Side-chain replacements in a minibinder against a GreA/GreB C-terminal domain protein

The target is a transcription elongation factor GreA/GreB C-terminal domain-containing protein: MNTTTYLSKKGFKELHKQINELEIREKALSAELRDIGRAKSRDDKLRRSDIIMNLENVHGKLTEKRTALKTAKPLPRKRDRLRIAIGSVVDLIDQQGQLFRYTLVDSLEADPSDGRISVDSPLGQSLLNRHATETISLGLGRTTRRLQVVGVH

The starting design is a 92-residue minibinder: GITLEEAASLLDAVIDRDVSEREMRRNADIVIRYLRRVERTGPSPGLRRQARRLRAALADYKAHIPNRDPDTSEIDAAKDRFVFQAGLHPPQ

A model of the two together, with the target as the first chain:
């Protein structure tokens, strides 16, 4: 099972920066190792062993971060966010933290017990043309429930 | 029959004691009849279940109308759950 990592634009930039810094350190450690050559003294043997351990650590971190960069997906940007329309799958969270997932459908296909709500329902109407992060209100008279859109698919 | 919006308005008047006790009893009876209709003909099991629960809470609230300082927490919660379920369906 693969866990998807989502990163902001800043997060990708930071990840690239970290990889570059590790690549610079890897090159420096590799050059230092070449300069020592075959270790003769006890001090040179200990220094060589320390460099090798550090190099293995850097290689491990590079592998981890390169894998993260390869598999990460960008968070939706505001201008690229999907607007909710008929056919959208919408994730909602209420003020108590309870999650709901609904698909907006034509009234002929509606079955709220199966997560399919009509675009003509009060909830469907409140969701149309919204996108992630927006909060909607579902209310009647003095009763109002607030729901936040946390995903549109 | 009355609409969901009309039923909610009558119910709010009962809960908030915005009308006379006589009218509160009358309004409660109207809403109870409406909720029994939803229990019979509501489009989903969830809506029908919440209509039954709100009707029971309202009947209990009605029985205590002479009480001038009632605890409304149970009927408010039942109303909230019913309104949410109703919001998942078209108005007609």

The site combines hydrophobic target residues, including Phe100, Tyr102, Pro112, Ile117, Pro122 and Leu123, with a stretch of strand and loop carrying Leu138, Leu140, Arg142, Thr143 and Arg145. The binder meets it with helix 1, helix 4 and the loop that follows. Below, residues numbered 100 or higher belong to the target and all others to the binder. All structures and binding effects are computed, and none is measured.

The Leu4→Phe variant alters a helix 1 leucine that rests against the target's Leu140. Its predicted binding is judged far worse than that of the starting design, which stays the current lead. The variant cannot be placed reliably on the target, so one can only infer that the rigid ring fits poorly where the leucine sat.

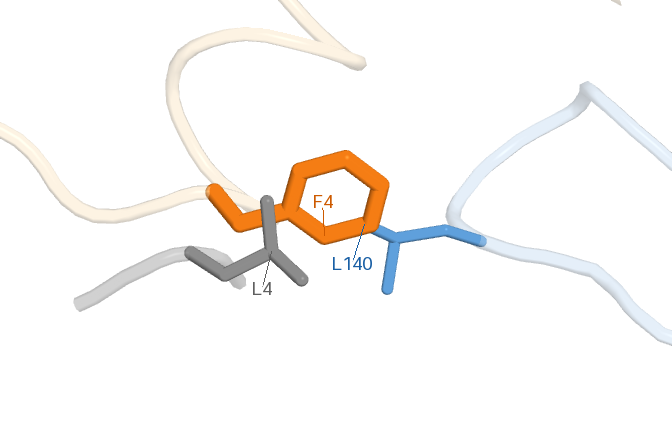
Leu4→Phe beside Leu140, with the old side chain gray, the new one orange and the target's residue blue. Only one of the repeated predictions is pictured each time, with dashes for its possible hydrogen bonds; only those that persist from model to model count as bonds in the text.

A change is made in the loop after helix 4: His89→Val, where the histidine lies against Pro112. The predicted outcome is an improvement, and the variant becomes the current lead. Valine only grazes Pro112, Ser121 and Pro122, and the salt bridge from Asp12 to Arg142 is lost. These contacts do not explain the gain, though a compact, branched residue may suit the shape of the loop.

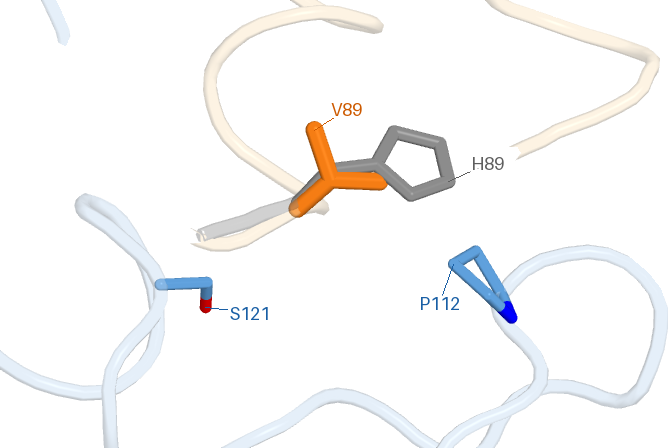
His89→Val with the target's Pro112 and Ser121.

Glu5→Arg reverses the charge of a helix 1 residue touching Leu140. Modelled binding holds steady versus the current lead, and the replacement is not kept. Arginine also touches Leu140, while Val83 shifts from Leu140 to Gly139 and Asp12 loses its hydrogen bond to the Arg142 backbone. The contact probably uses the aliphatic stem that both side chains share, making charge unimportant.

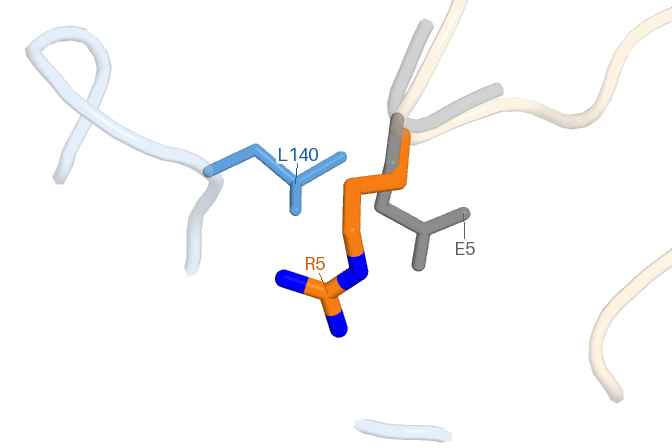
Glu5→Arg with the target's Leu140.

The Ala8→Val variant enlarges another helix 1 residue in contact with Leu140. Its predicted binding is judged equivalent, so alanine stays. Valine keeps that contact and Val83 reaches Gly139, but Phe84 leaves Tyr102 and Asp12 again loses its hydrogen bond. The extra bulk seems to be accommodated without net benefit.

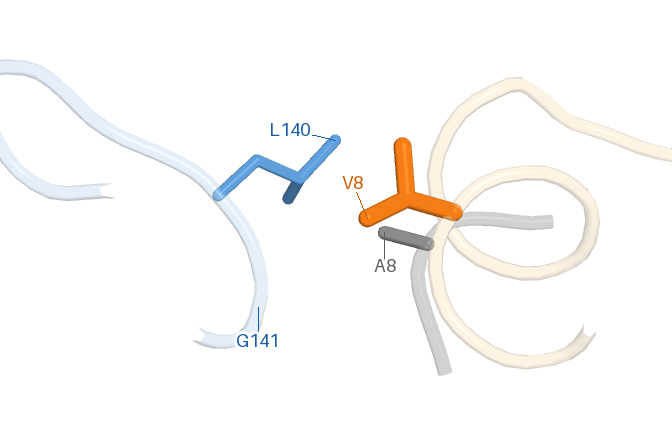
Ala8→Val with the target's Leu140 and Gly141.

A change is made in helix 4: Phe84→Gln, removing a ring that touches Phe100, Tyr102, Leu138 and Arg145. The computed outcome is essentially no change, and phenylalanine is retained. Glutamine contacts only Arg145, and Leu88 parts from Leu123. Despite its many neighbours, the ring apparently adds little that a polar side chain cannot supply.

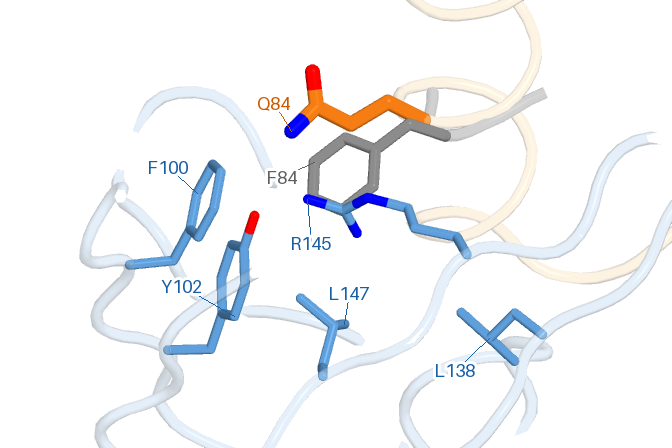
Phe84→Gln with the target's Phe100, Tyr102, Leu138, Arg145 and Leu147.

Val83→Gly removes a helix 4 side chain seated against Leu140 and Thr143. Predicted binding deteriorates sharply versus the current lead, which stands. No dependable model of the complex emerges. Glycine probably leaves a gap at the interface, and its flexibility may also weaken the helix.

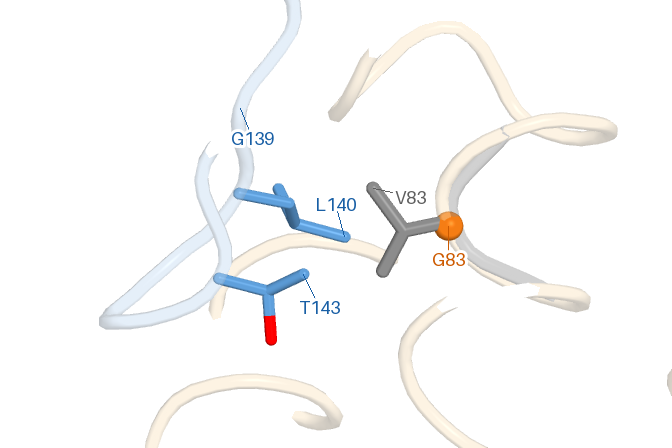
Val83→Gly, laid onto the earlier design's pose, with the target's Gly139, Leu140 and Thr143.

The Leu88→Ala variant shortens a helix 4 residue lying among Tyr102, Pro112, Ile117 and Leu123. Its predicted binding is judged far worse, and leucine stays. The binder's placement becomes uncertain. Those target residues form a hydrophobic pocket that a methyl group is presumably too small to fill.

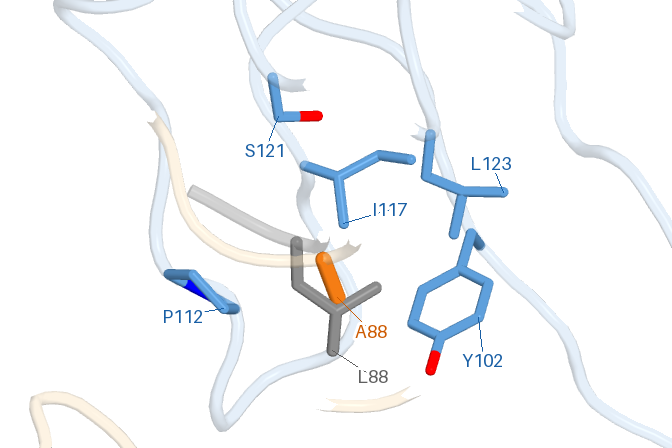
Leu88→Ala with the target's Tyr102, Pro112, Ile117, Ser121 and Leu123.

A change is made earlier in helix 4: Lys79→Met, where lysine hydrogen-bonds to Thr143. The expected outcome for binding is no real change, and the current lead is kept. Methionine leans on Thr143 without the hydrogen bond, Asp76 takes over from Asp18 in a salt bridge with Arg142, and Val83 moves from Leu140 to Gly139. These exchanges may roughly cancel.

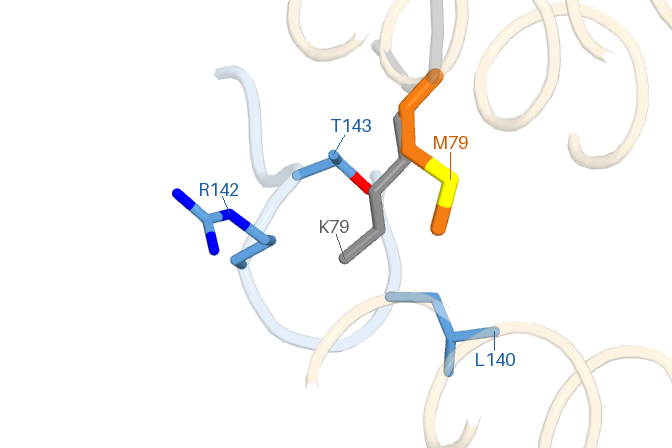
Lys79→Met with the target's Leu140, Arg142 and Thr143.

Leu88→Glu puts an acid in place of the leucine that contacts Tyr102, Pro112, Ile117 and Leu123. Modelled binding falls far below that of the current lead, and the variant is dropped. There is no trustworthy bound structure to inspect, but burying a carboxylate among nonpolar groups is likely to be costly, even with a side chain of similar size.

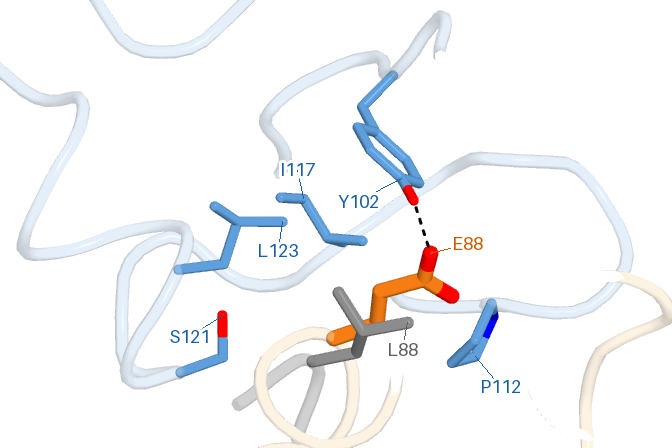
Leu88→Glu with the target's Tyr102, Pro112, Ile117, Ser121 and Leu123.

The Asp12→Val/Gly87→Phe variant alters both contacting helices. Asp12, in helix 1, touches Arg142 and hydrogen-bonds to its backbone, while Gly87, in helix 4, makes a backbone-to-backbone hydrogen bond with Leu123. Predicted binding is judged better, and this becomes the current lead, with Val89 carried along. Val12 still touches Arg142, without the hydrogen bond. Phe87 keeps the bond to Leu123 and spreads its ring over Pro122, Leu138, Gly139 and Leu140. Elsewhere, Asp76 replaces Asp18 as a partner of Arg142, Asp80 hydrogen-bonds to Thr143, and Phe84 leaves Tyr102 and Leu138. Added nonpolar burial is a plausible cause, but this variant alone cannot divide the credit between the replacements.

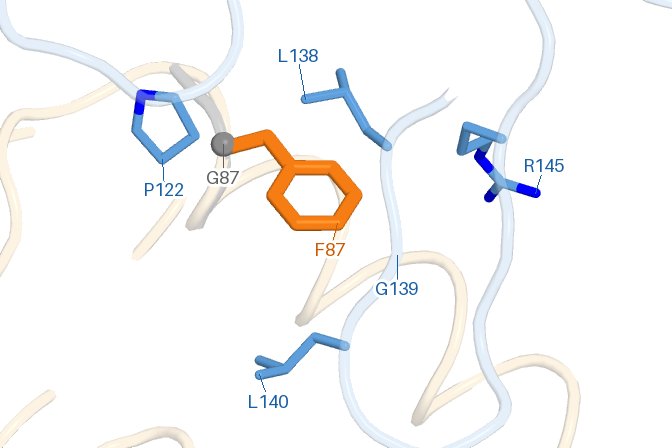
Gly87→Phe with the target's Pro122, Leu138, Gly139, Leu140 and Arg145.

A double change is made in helix 4: Ile75→Leu/Lys79→Tyr. Ile75 has no lasting contact with the target, and Lys79 hydrogen-bonds to Thr143 while sitting near the similarly charged Arg142. The predicted outcome is no appreciable change, and the pair is not adopted. Leu75 likewise makes no consistent contact, while Tyr79 lies against Thr143 and hydrogen-bonds to the Leu140 backbone. Ile15 reaches Arg142 and Asp80 forms a salt bridge with Arg145, but Glu5 and Phe87 lose touch with Leu140. Either both replacements are neutral or their effects offset each other.

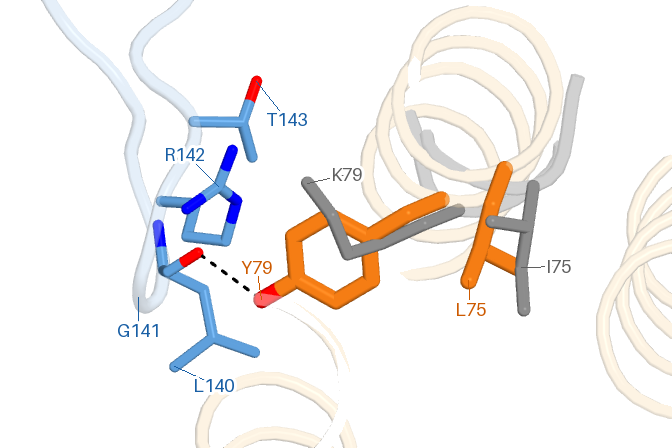
Ile75→Leu/Lys79→Tyr with the target's Leu140, Gly141, Arg142 and Thr143.

Lys79→Tyr alone replaces the same lysine, bonded to Thr143 and close to Arg142. Computed binding improves over the current lead, and tyrosine is carried forward. The contacts change as in the double variant, except that Tyr79 also lies against Arg142. Methionine removed the positive charge without benefit in an earlier lead, so the gain probably owes more to the ring and its hydrogen bond to the Leu140 backbone than to relief of repulsion. The comparison also suggests that Leu75 masked the gain, for reasons the contacts leave unclear.

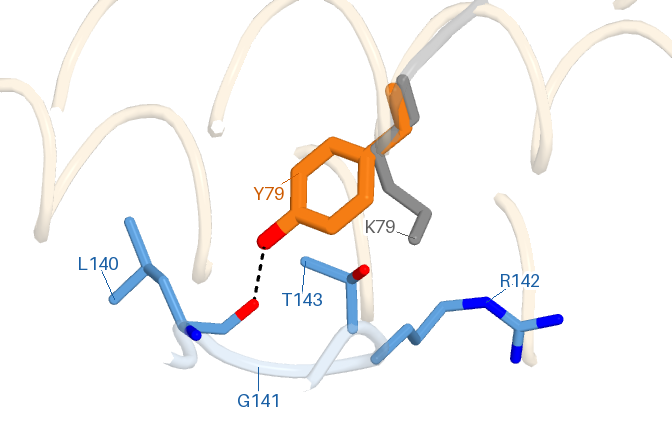
Lys79→Tyr with the target's Leu140, Gly141, Arg142 and Thr143.

The Val12→Asp variant restores the original residue where valine touches Arg142. Its predicted binding is judged equivalent, and valine remains. Aspartate contacts Gly141 and Arg142 and regains its hydrogen bond to the Arg142 backbone, while Tyr79 loses its bond to Leu140 and Asp80 separates from Thr143. Position 12 seems to accept either residue, which points to Phe87 as the source of the earlier joint gain.

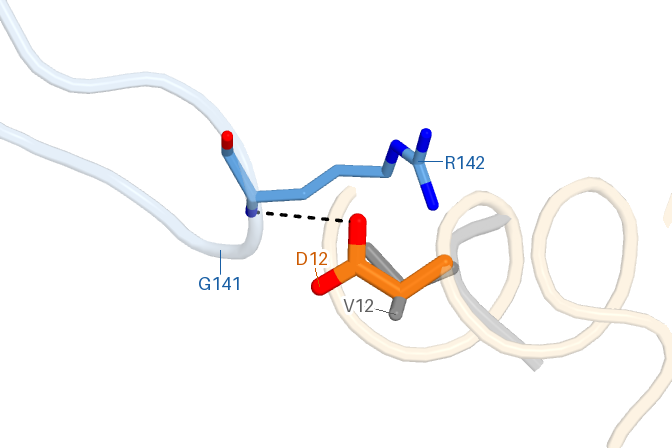
Val12→Asp with the target's Gly141 and Arg142.

A change is made to the binder: Leu88→Val, at the leucine surrounded by Tyr102, Pro112, Ile117 and Leu123. The modelled outcome is a steep decline, and leucine is kept. Valine reaches Pro112 and Ile117 but not Tyr102 or Leu123, while Phe84 loses Phe100 and Pro90 loses Asp120. Taken with alanine and glutamate, this suggests that the pocket needs both leucine's reach and its nonpolar character.

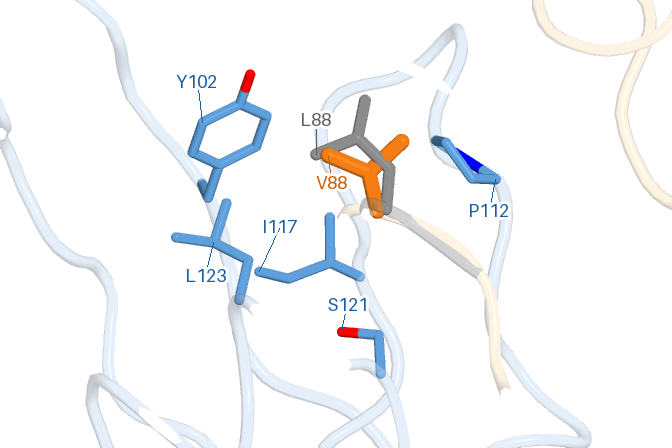
Leu88→Val with the target's Tyr102, Pro112, Ile117, Ser121 and Leu123.

Val83→Leu lengthens a side chain that now touches only Thr143. Expected binding stays level with the current lead, which keeps valine. Leucine contacts Leu140 instead, Glu5 returns to Leu140, and Tyr79 slips off Arg142. Set beside the glycine result, this implies that the position needs some nonpolar bulk but tolerates different shapes.

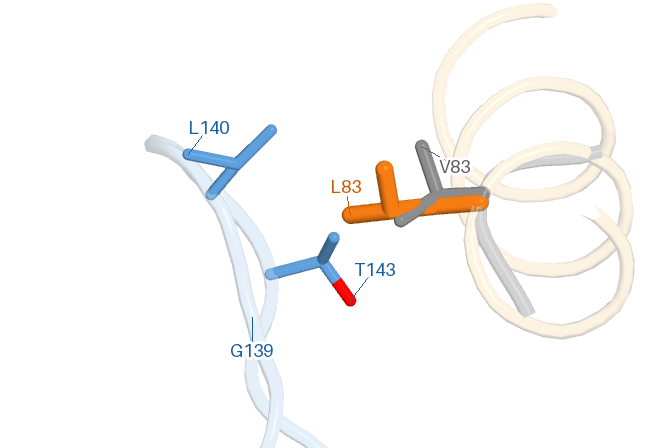
Val83→Leu with the target's Gly139, Leu140 and Thr143.

The Phe87→Gly variant reverts a residue whose ring covers Pro122, Leu138 and Gly139 and whose backbone bonds to Leu123. Its predicted binding is judged worse, so phenylalanine stays. Glycine retains only the backbone bond. Val83 and Phe84 pick up Gly139 and Leu138 respectively, and Asp80 no longer rests against Thr143. The neighbours apparently cannot make up for the ring, which supports crediting Phe87 with the earlier gain.

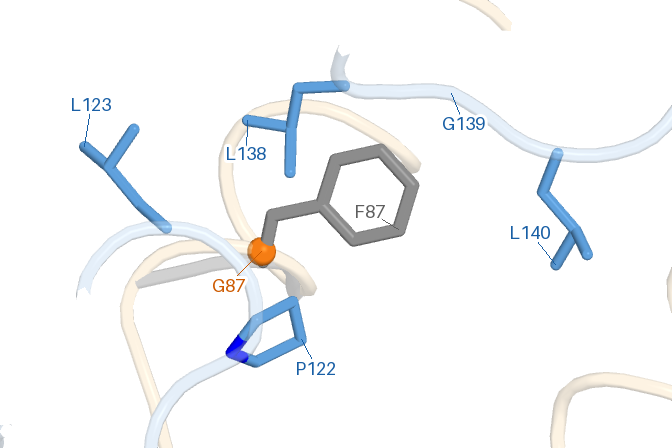
Phe87→Gly with the target's Pro122, Leu123, Leu138, Gly139 and Leu140.

The best design overall is Asp12→Val/Lys79→Tyr/Gly87→Phe/His89→Val. It is predicted to bind far better than the starting design, and its interface is modelled with confidence.

Its sequence is: GITLEEAASLLVAVIDRDVSEREMRRNADIVIRYLRRVERTGPSPGLRRQARRLRAALADYKAHIPNRDPDTSEIDAAYDRFVFQAFLVPPQ

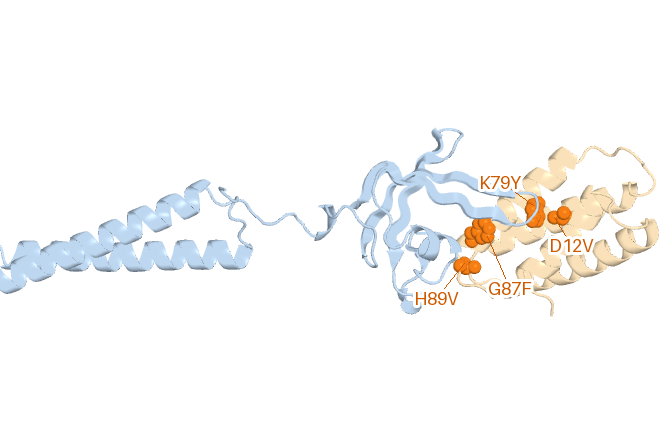
The final complex, with the target pale blue, the binder pale orange and the side chains that differ from the start as orange spheres.

The predictions favor a binder that engages this target mainly through helix 4. They call for leucine at 88 in the pocket of Tyr102, Pro112, Ile117 and Leu123, phenylalanine at 87 over Pro122, Leu138 and Gly139, and valine or leucine at 83. Tyrosine is preferred at 79, where it meets Arg142, Thr143 and the Leu140 backbone, provided Ile75 is kept, and valine is preferred to histidine at 89. In the final model, Asp16 and Asp76 pair with the target's Arg142 and Asp80 with Arg145, though no variant replaces these acids. Positions 5, 8, 12 and 84 tolerate the alternatives tried. The predictions argue against a shorter or acidic side chain at 88, glycine at 83 or 87, and phenylalanine in place of Leu4 beside the target's Leu140.